# Mutations in an antibody directed at SET domain-containing protein 4

A tryptophan, set in a helix near leucines and charged side chains, was the most distinctive residue of this site on SET domain-containing protein 4. The binder was an antibody Fv. All structures were computer models, and all effects on binding were predicted from them rather than measured.

Target sequence: MYQVTDSFSYFRNLTFGWDGPSWRLLTALKLLCLEAEEFTCWKKVLLGEIISDTNEKTSLDIAQKICHYFIEETNAVLQKVSHMKDEESALINQLTLVETLWTEELKILQASAEILTSLQTAFT

Starting antibody: VH: QVQLVQSGAEVKKPGASVKVSCKASGYNSQYLILHWVRQAPGQRLEWMGDIVMYRGKIGYNQKFKGRVTITRDTSASTAYMELSSLRSEDTAVYYCARFFYLTLDSWGQGTLVTVSS VL: DIVMTQSPLSLPVTPGEPASISCRSRQSLPDDNGYTYLAWYLQKPGQSPQLLIYKGSNRFSGVPDRFSGSGSGTDFTLKISRVEAEDVGVYYCFQSYKRPFTFGGGTKLEIK

Folding the sequences together gives this model.
């Protein structure tokens, strides 16, 4: 069970960090957001070029939705851990460690969300 | 935290150009956004334009379009603002600032540009 | 351009007393994503502006809790519950809803 949780935690680190969303995630989203008339620009996307404000805005909007999904999931874990700490005094040290790790994950996701919010204003 | 260090004060004649630099250091995201703001003596702050540092998307205040040029050197983590056809009313302190939290959260020290005959 | 109007222009305050600064935007500052596109700055004499309040009501890191921001739509307020000598300077509101981004005219807070 906790091995599956660890796998999802590693995946999150590959997508969002203190420095914002990963380049790989945004590039993938920009490719997925190409409109039909933009398909010939796929190489420019891989090179990091801005092909349209719409493509940039749409990909950032999706990245933000994904980031907020992870924030909601992390908050649900923290809420559950908080409840378990109230009921499981024998596990308080282990639960405190889990709470610390997920609190740090929450801070990282919130940093990425803030970067995305600022970026979204540049492509309106 | 990001630190923004600007180039030094300049004295210019009317009709000349000035180029102010802003070097970002410390914690830098690949998504760094810098804005330029000026303040004439005794006047309010005035927004001039912005740049998404490592993507190169630039926006200008229409008031200054045609005289202001924002550029960057990504390898030096430095943005530049050049104002051409200087007039005495361009005498001001010019600031760069980071855009974060939907506002300007970290400011450079300012660069005084004096335009006099 | 969204004109930002501040009042009062000058605000003499006795230390320990409250202060209130108003900012009115000519257009509503609605938030497409649930954020208010308004910030407050203090510019102390001889210094760069420093952020006090972002997104309408959030205190920036290190800002004392005697500072609070409120308001919505076109009408925004910065309150200082007990003014201290270090609060002297010019206060600006700032909108980041529509380009060009614009500042208020400033409110000079002075100790009387």
């Amino acid at each position: 069970m906790y091995q599956v949780t660890d796998s999802f935690s590693y995946f999150r680190n590959l997508t969002f960090g203190w420095d914002g969303p990963s380049w790989r995630l945004l590039t993938a989203l920009k490719l997925l957001c190409l409109e039909a008339e933009e398909f010939t620009c796929w190489k420019k996307v891989l090179l990091g070029e801005i092909i349209s404000d719409t493509n940039e805005k749409t990909s950032l909007d999706i990245a933000q939705k994904i980031c907020h999904y992870f924030i909601e999931e992390t908050n649900a874990v923290l809420q559950k851990v908080s409840h378990m700490k109230d009921e499981e005094s024998a596990l308080i040290n282990q639960l405190t460690l889990v709470e610390t790790l997920w609190t740090e994950e929450l801070k990282i996701l919130q940093a990425s969300a803030e970067i995305l919010t600022s970026l979204q204003t540049a492509f309106t | 935290q990001v630190q923004l260090v600007q180039s030094g004060a300049e004295v210019k004649k009317p009709g000349a150009s000035v180029k102010v630099s802003c070097k970002a250091s410390g914690y830098n995201s690949q998504y760094l956004i810098l804005h330029w703001v000026r303040q004439a003596p005794g006047q309010r702050l005035e927004w001039m334009g912005d740049i998404v540092m490592y993507r190169g998307k630039i926006g200008y205040n229409q008031k200054f379009k045609g005289r202001v040029t924002i550029t960057r050197d990504t390898s030096a983590s430095t943005a530049y603002m050049e104002l051409s056809s200087l007039r005495s009313e361009d005498t001001a302190v010019y600031y760069c600032a980071r855009f974060f939290y939907l506002t300007l959260d970290s400011w450079g020290q300012g660069t005084l540009v004096t335009v006099s005959s | 351009d969204i004109v930002m109007t501040q009042s009062p222009l000058s605000l003499p305050v006795t230390p320990g007393e409250p202060a209130s600064i108003s900012c009115r935007s000519r257009q509503s500052l609605p938030d497409d994503n649930g954020y208010t596109y308004l910030a407050w700055y203090l510019q102390k004499p001889g210094q760069s502006p420093q952020l006090l309040i972002y997104k309408g009501s959030n205190r920036f890191s290190g800002v004392p809790d005697r500072f609070s921001g409120s308001g919505s739509g076109t009408d925004f307020t910065l309150k200082i519950s007990r003014v201290e000598a270090e609060d002297v300077g010019v206060y600006y509101c700032f909108q980041s809803y529509k380009r060009p981004f614009t500042f208020g005219g400033g409110t000079k807070l002075e100790i009387k």

Numbering is sequential along each chain and follows no antibody convention. Antibody residues are marked heavy or light, and all others belong to the target.

At the start, heavy Tyr31 lay against the loop from Asp19 to Pro21 and against Leu26, Ile115 and Leu119. The third heavy loop followed the helix from Glu114 to Thr121. Each design was compared with the baseline, the best design up to that point.

1. The first design put glutamine in place of heavy Arg55, aspartate in place of heavy Tyr27, alanine in place of heavy Phe99 and histidine in place of heavy Phe100. It ranked far worse. Originally, the arginine had paired with Glu56, the tyrosine had hydrogen-bonded to the Trp18 backbone, and the phenylalanines had covered Glu114, Ile115, Ser118 and Thr121. The new complex could not be modelled reliably, and no single mutation could be blamed.

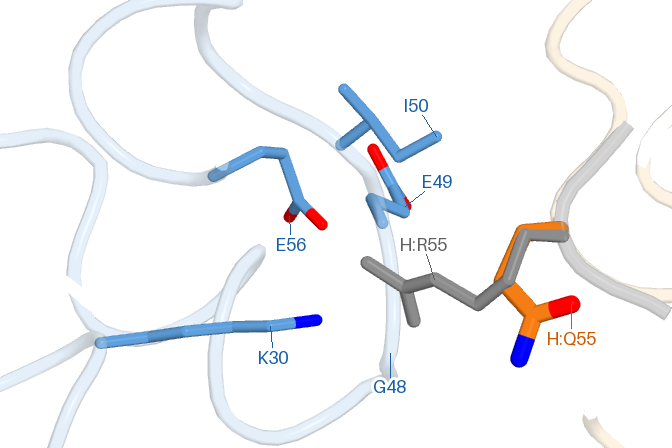
Glutamine (orange) in place of heavy Arg55 (gray), with target residues including Lys30, Ile50 and Glu56 in blue. Throughout, dashed lines are the polar contacts of just the one model drawn; the text counts only contacts that most of the models share.

2. Serine in place of heavy Arg55 gave a predicted gain and became the baseline. In the second heavy loop, the arginine had formed a salt bridge with Glu56 and a hydrogen bond to the Gly48 backbone, but it sat close to the positive Lys30. Serine kept only the contact with Ile50. Meanwhile, heavy Tyr54 gained a hydrogen bond to Glu56 and contact with Leu119, and heavy Lys57 reached Ala122. Relief of repulsion and better seating of these neighbours probably outweighed the lost bonds.

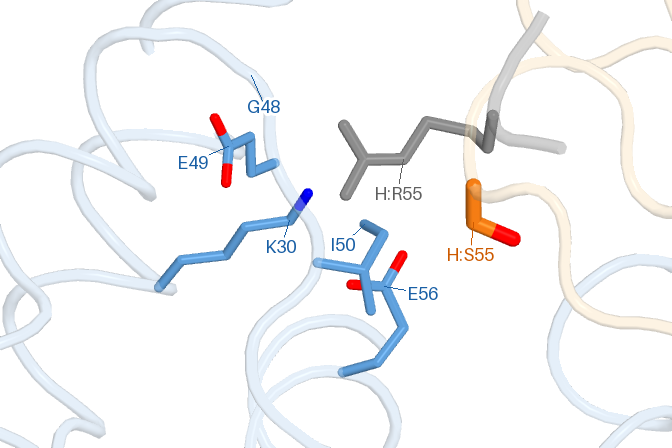
Serine in place of heavy Arg55, with target Lys30, Gly48, Ile50 and Glu56.

3. Leucine in place of heavy Phe100 ranked better and was carried forward. Both side chains rested against Glu114 and Ile115, so the contacts did not explain the difference. A smaller, branched hydrophobic group may have fitted the helix surface more comfortably than a rigid ring.

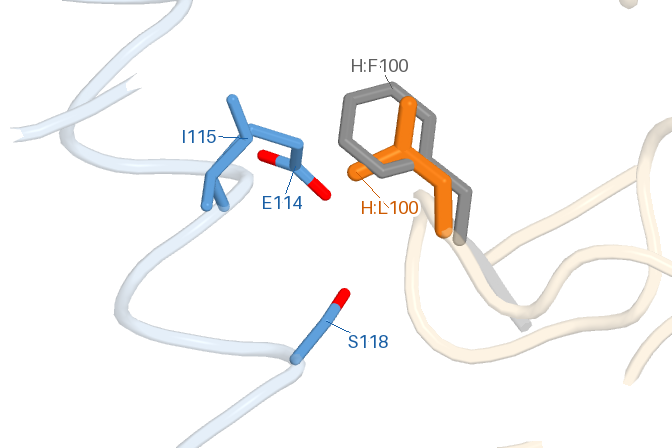
Leucine in place of heavy Phe100, with target Glu114, Ile115 and Ser118.

4. Isoleucine in place of light Tyr35 was predicted to be neutral and was not kept. The tyrosine, in the first light loop, had only grazed Thr117, and isoleucine made no lasting contact. There was apparently little to lose at this edge of the interface.

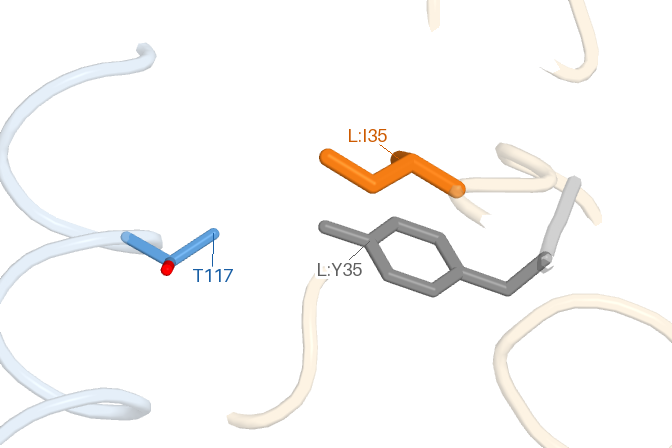
Isoleucine in place of light Tyr35, with target Thr117.

5. Phenylalanine in place of light Arg99 brought a large predicted loss. From the third light loop, the arginine had hydrogen-bonded to the Thr121 backbone. Phenylalanine, whose side chain has no such donor, merely brushed that residue. The antibody also shifted, and packing was lost between heavy Gln30 and Trp23 and between heavy Tyr54 and Glu56. The arginine may therefore have helped to orient the whole Fv.

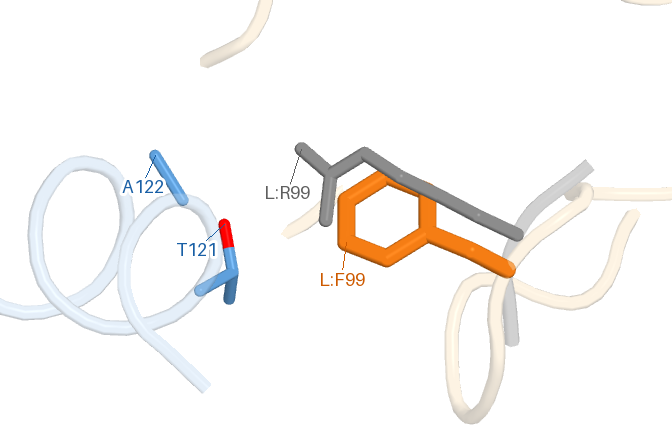
Phenylalanine in place of light Arg99, with target Thr121 and Ala122.

6. With asparagine in place of heavy Tyr54, the design ranked worse. The tyrosine had nestled among Trp23, Leu26, Glu56 and Leu119 while hydrogen-bonding to Glu56. Asparagine held no consistent contact, and heavy Lys57 lost touch with Ala122. The short amide probably lacked both the reach and the nonpolar surface of the ring.

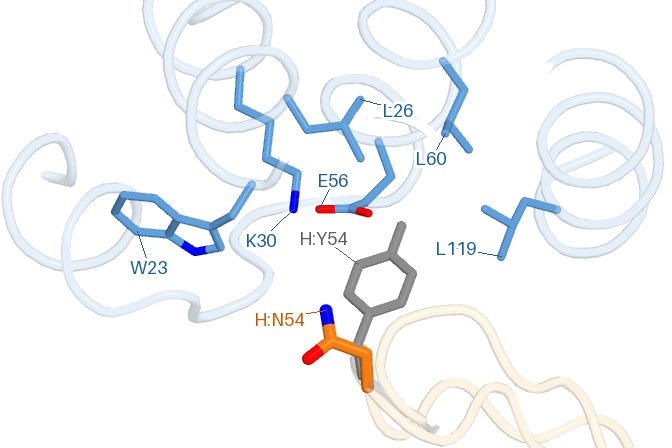
Asparagine in place of heavy Tyr54, with target Trp23, Leu26, Glu56 and Leu119.

7. Valine in place of heavy Ile33 was combined with threonine in place of both heavy Asn28 and heavy Ile58, and serine in place of heavy Thr103. The set was predicted to be beneficial and became the baseline. Valine lay against Ser118 and Leu119 as isoleucine had, heavy position 28 still skimmed Asp19, and the other two positions made no regular contact before or after. Heavy Tyr54 even lost its packing with Leu26 and Glu56, though its hydrogen bond remained. The contacts left the gain unexplained, and no mutation could be credited alone.

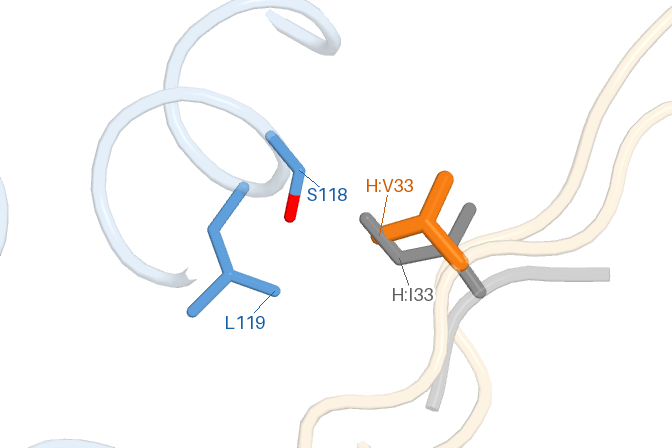
Valine in place of heavy Ile33, with target Ser118 and Leu119.

8. This design carried glutamate in place of heavy Tyr31, asparagine in place of heavy Ser55, serine in place of heavy Leu100 and tryptophan in place of heavy Leu102. The predicted loss was large. The tyrosine had touched Gly20, Pro21, Trp23, Leu26, Ile115 and Leu119 and hydrogen-bonded to the Pro21 backbone. The other replaced residues had met Ile50, Glu114, Ile115 and Thr117. Putting a charge on the tyrosine's largely nonpolar patch was a plausible cause, but the mutations were not separated and no dependable arrangement of the complex emerged.

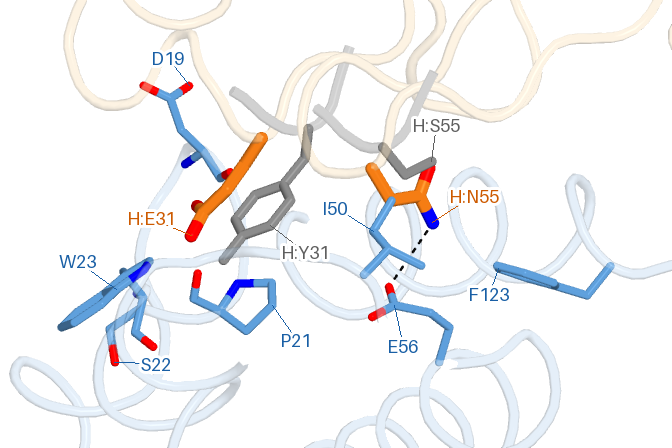
Glutamate in place of heavy Tyr31 and asparagine in place of heavy Ser55, with target Asp19, Pro21, Trp23, Ile50 and Glu56.

9. Proline in place of heavy Gln30 ranked about the same, and the baseline stood. The glutamine, in the first heavy loop, had leaned on Trp23, whereas proline did not engage the target. That contact seemed to contribute little, unless a stiffer loop made up for it.

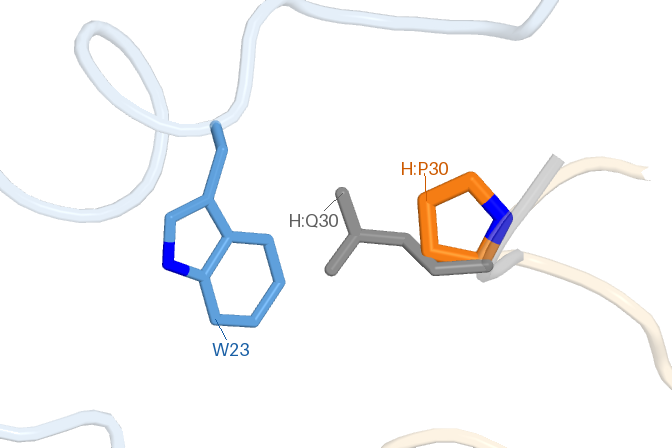
Proline in place of heavy Gln30, with target Trp23.

10. Glutamine in place of heavy Tyr54 was predicted to be deleterious. Contacts with Trp23, Ile50 and Leu119 and the hydrogen bond to Glu56 gave way to glancing touches on Gly48 and Ile50. Heavy Tyr31 also lost Trp23 while gaining Asp19. Although longer than asparagine, this amide seemed no substitute for the ring either.

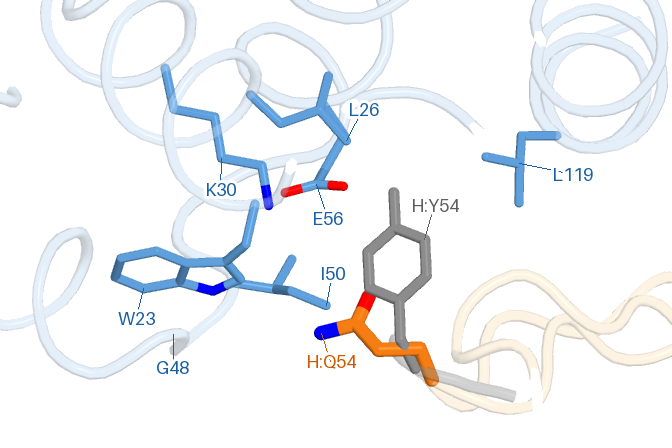
Glutamine in place of heavy Tyr54, with target Trp23, Gly48, Ile50, Glu56 and Leu119.

11. Tyrosine in place of heavy Lys57 came with phenylalanine in place of heavy Leu100, asparagine in place of light Tyr37 and valine in place of light Gly56. Together they ranked worse. The lysine's salt bridge to Asp53 became a hydrogen bond, with the new ring against Asp53, Glu56 and Phe123. Neither light position engaged the target. Heavy Phe99 gained a backbone hydrogen bond to Ser118, but heavy Val33 lost Leu119 and heavy Tyr54 lost Ile50. The missing charge pair may have mattered, as may the reversal of design 3, although phenylalanine kept the leucine's partners.

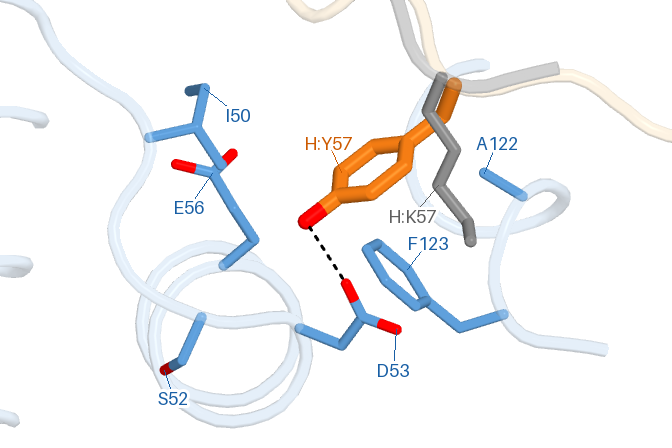
Tyrosine in place of heavy Lys57, with target Asp53, Glu56, Ala122 and Phe123.

12. Glutamate in place of heavy Leu100 produced a predicted loss. Where leucine had pressed against Glu114 and Ile115, glutamate only skirted them and Ser118. A carboxylate was probably repelled by Glu114 and poorly matched to the nonpolar Ile115. A new backbone hydrogen bond from heavy Phe99 to Ser118 did not compensate.

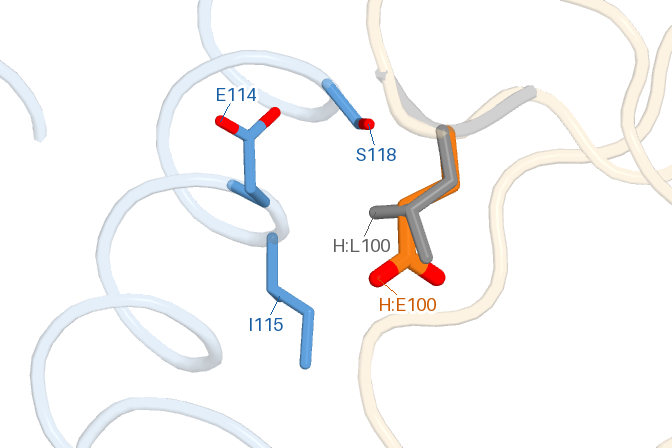
Glutamate in place of heavy Leu100, with target Glu114, Ile115 and Ser118.

13. Tyrosine in place of heavy Phe99 left the ranking essentially unchanged and was not adopted. Either ring covered Ser118 and Thr121, and the added hydroxyl appeared to be tolerated without finding a partner.

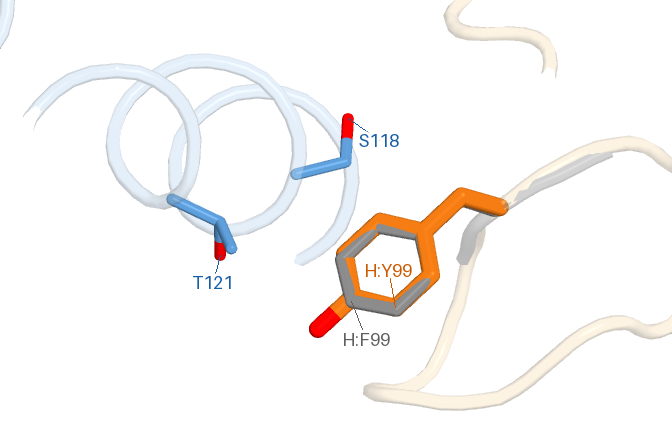
Tyrosine in place of heavy Phe99, with target Ser118 and Thr121.

14. Histidine in place of heavy Tyr54 was joined by isoleucine in place of heavy Thr28, proline in place of heavy Val33 and valine in place of heavy Leu100. This design ranked far worse. Histidine made only faint contact with Lys30 and Glu56, proline kept Leu119 but lost Ser118, and the other two positions kept their partners. Elsewhere, heavy Lys57 lost Ala122, while heavy Val52 reached Leu119 and light Arg99 gained a hydrogen bond to Thr121. Removing the tyrosine probably contributed, given designs 6 and 10, but its share could not be isolated.

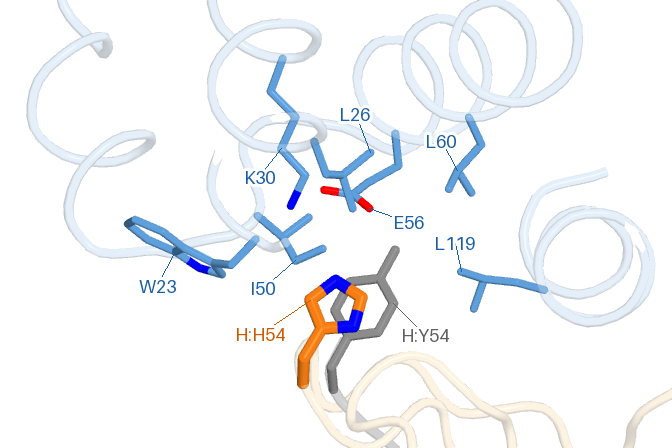
Histidine in place of heavy Tyr54, with target Trp23, Lys30, Glu56 and Leu119.

15. Lysine in place of heavy Tyr54 was predicted to be deleterious. It replaced the ring's packing and hydrogen bond with a slight touch on Trp23 and formed no salt bridge with Glu56. Heavy Tyr31 again lost Trp23. Like the amides, a flexible polar chain seemed unable to fill the tyrosine's space.

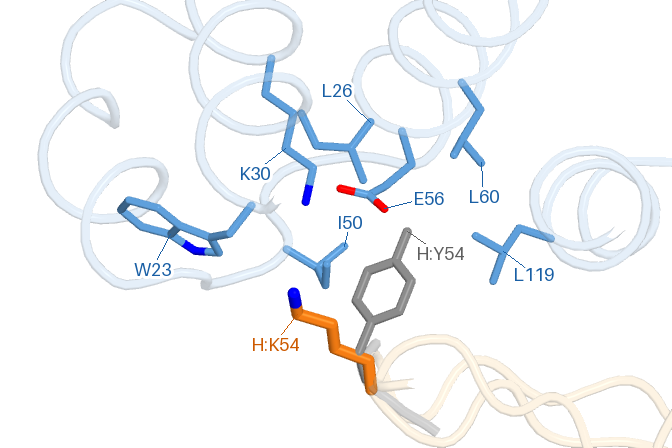
Lysine in place of heavy Tyr54, with target Trp23, Lys30, Ile50, Glu56 and Leu119.

Design 7 was the best overall and ranked far better than the start, with a confidently predicted interface. It carried heavy Thr28, Val33, Ser55, Thr58, Leu100 and Ser103, and its light chain was unchanged.

Final antibody: VH: QVQLVQSGAEVKKPGASVKVSCKASGYTSQYLVLHWVRQAPGQRLEWMGDIVMYSGKTGYNQKFKGRVTITRDTSASTAYMELSSLRSEDTAVYYCARFLYLSLDSWGQGTLVTVSS VL: DIVMTQSPLSLPVTPGEPASISCRSRQSLPDDNGYTYLAWYLQKPGQSPQLLIYKGSNRFSGVPDRFSGSGSGTDFTLKISRVEAEDVGVYYCFQSYKRPFTFGGGTKLEIK

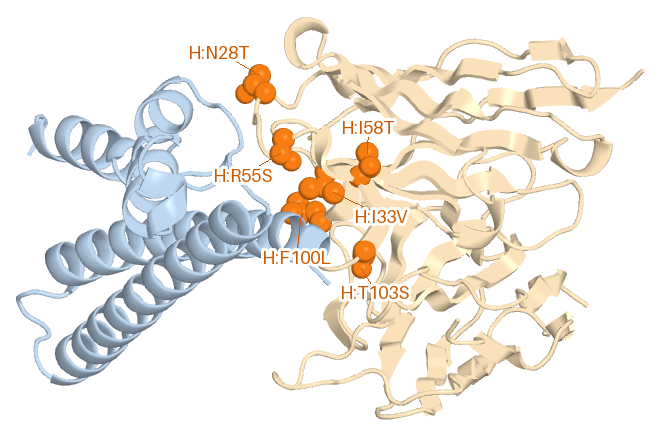
The whole final complex, with the target pale blue, the antibody pale orange and the side chains that differ from the start as orange spheres.

For this target, the predictions favored tyrosine at heavy 54, where its ring met Trp23, Ile50 and Leu119 and it hydrogen-bonded to Glu56. They preferred a small serine to arginine at heavy 55, near Lys30. Along the target helix they favored leucine at heavy 100 and a hydrogen-bonding arginine at light 99, and accepted either phenylalanine or tyrosine at heavy 99. Heavy Tyr31 on the nonpolar patch, heavy Lys57 paired with Asp53 and light Lys55 paired with Glu114 also carried the modelled interface, although none was mutated alone. Heavy 30 and light 35 tolerated the changes tried. The predictions argued against amides or lysine at heavy 54, an acid beside Glu114, and phenylalanine at light 99.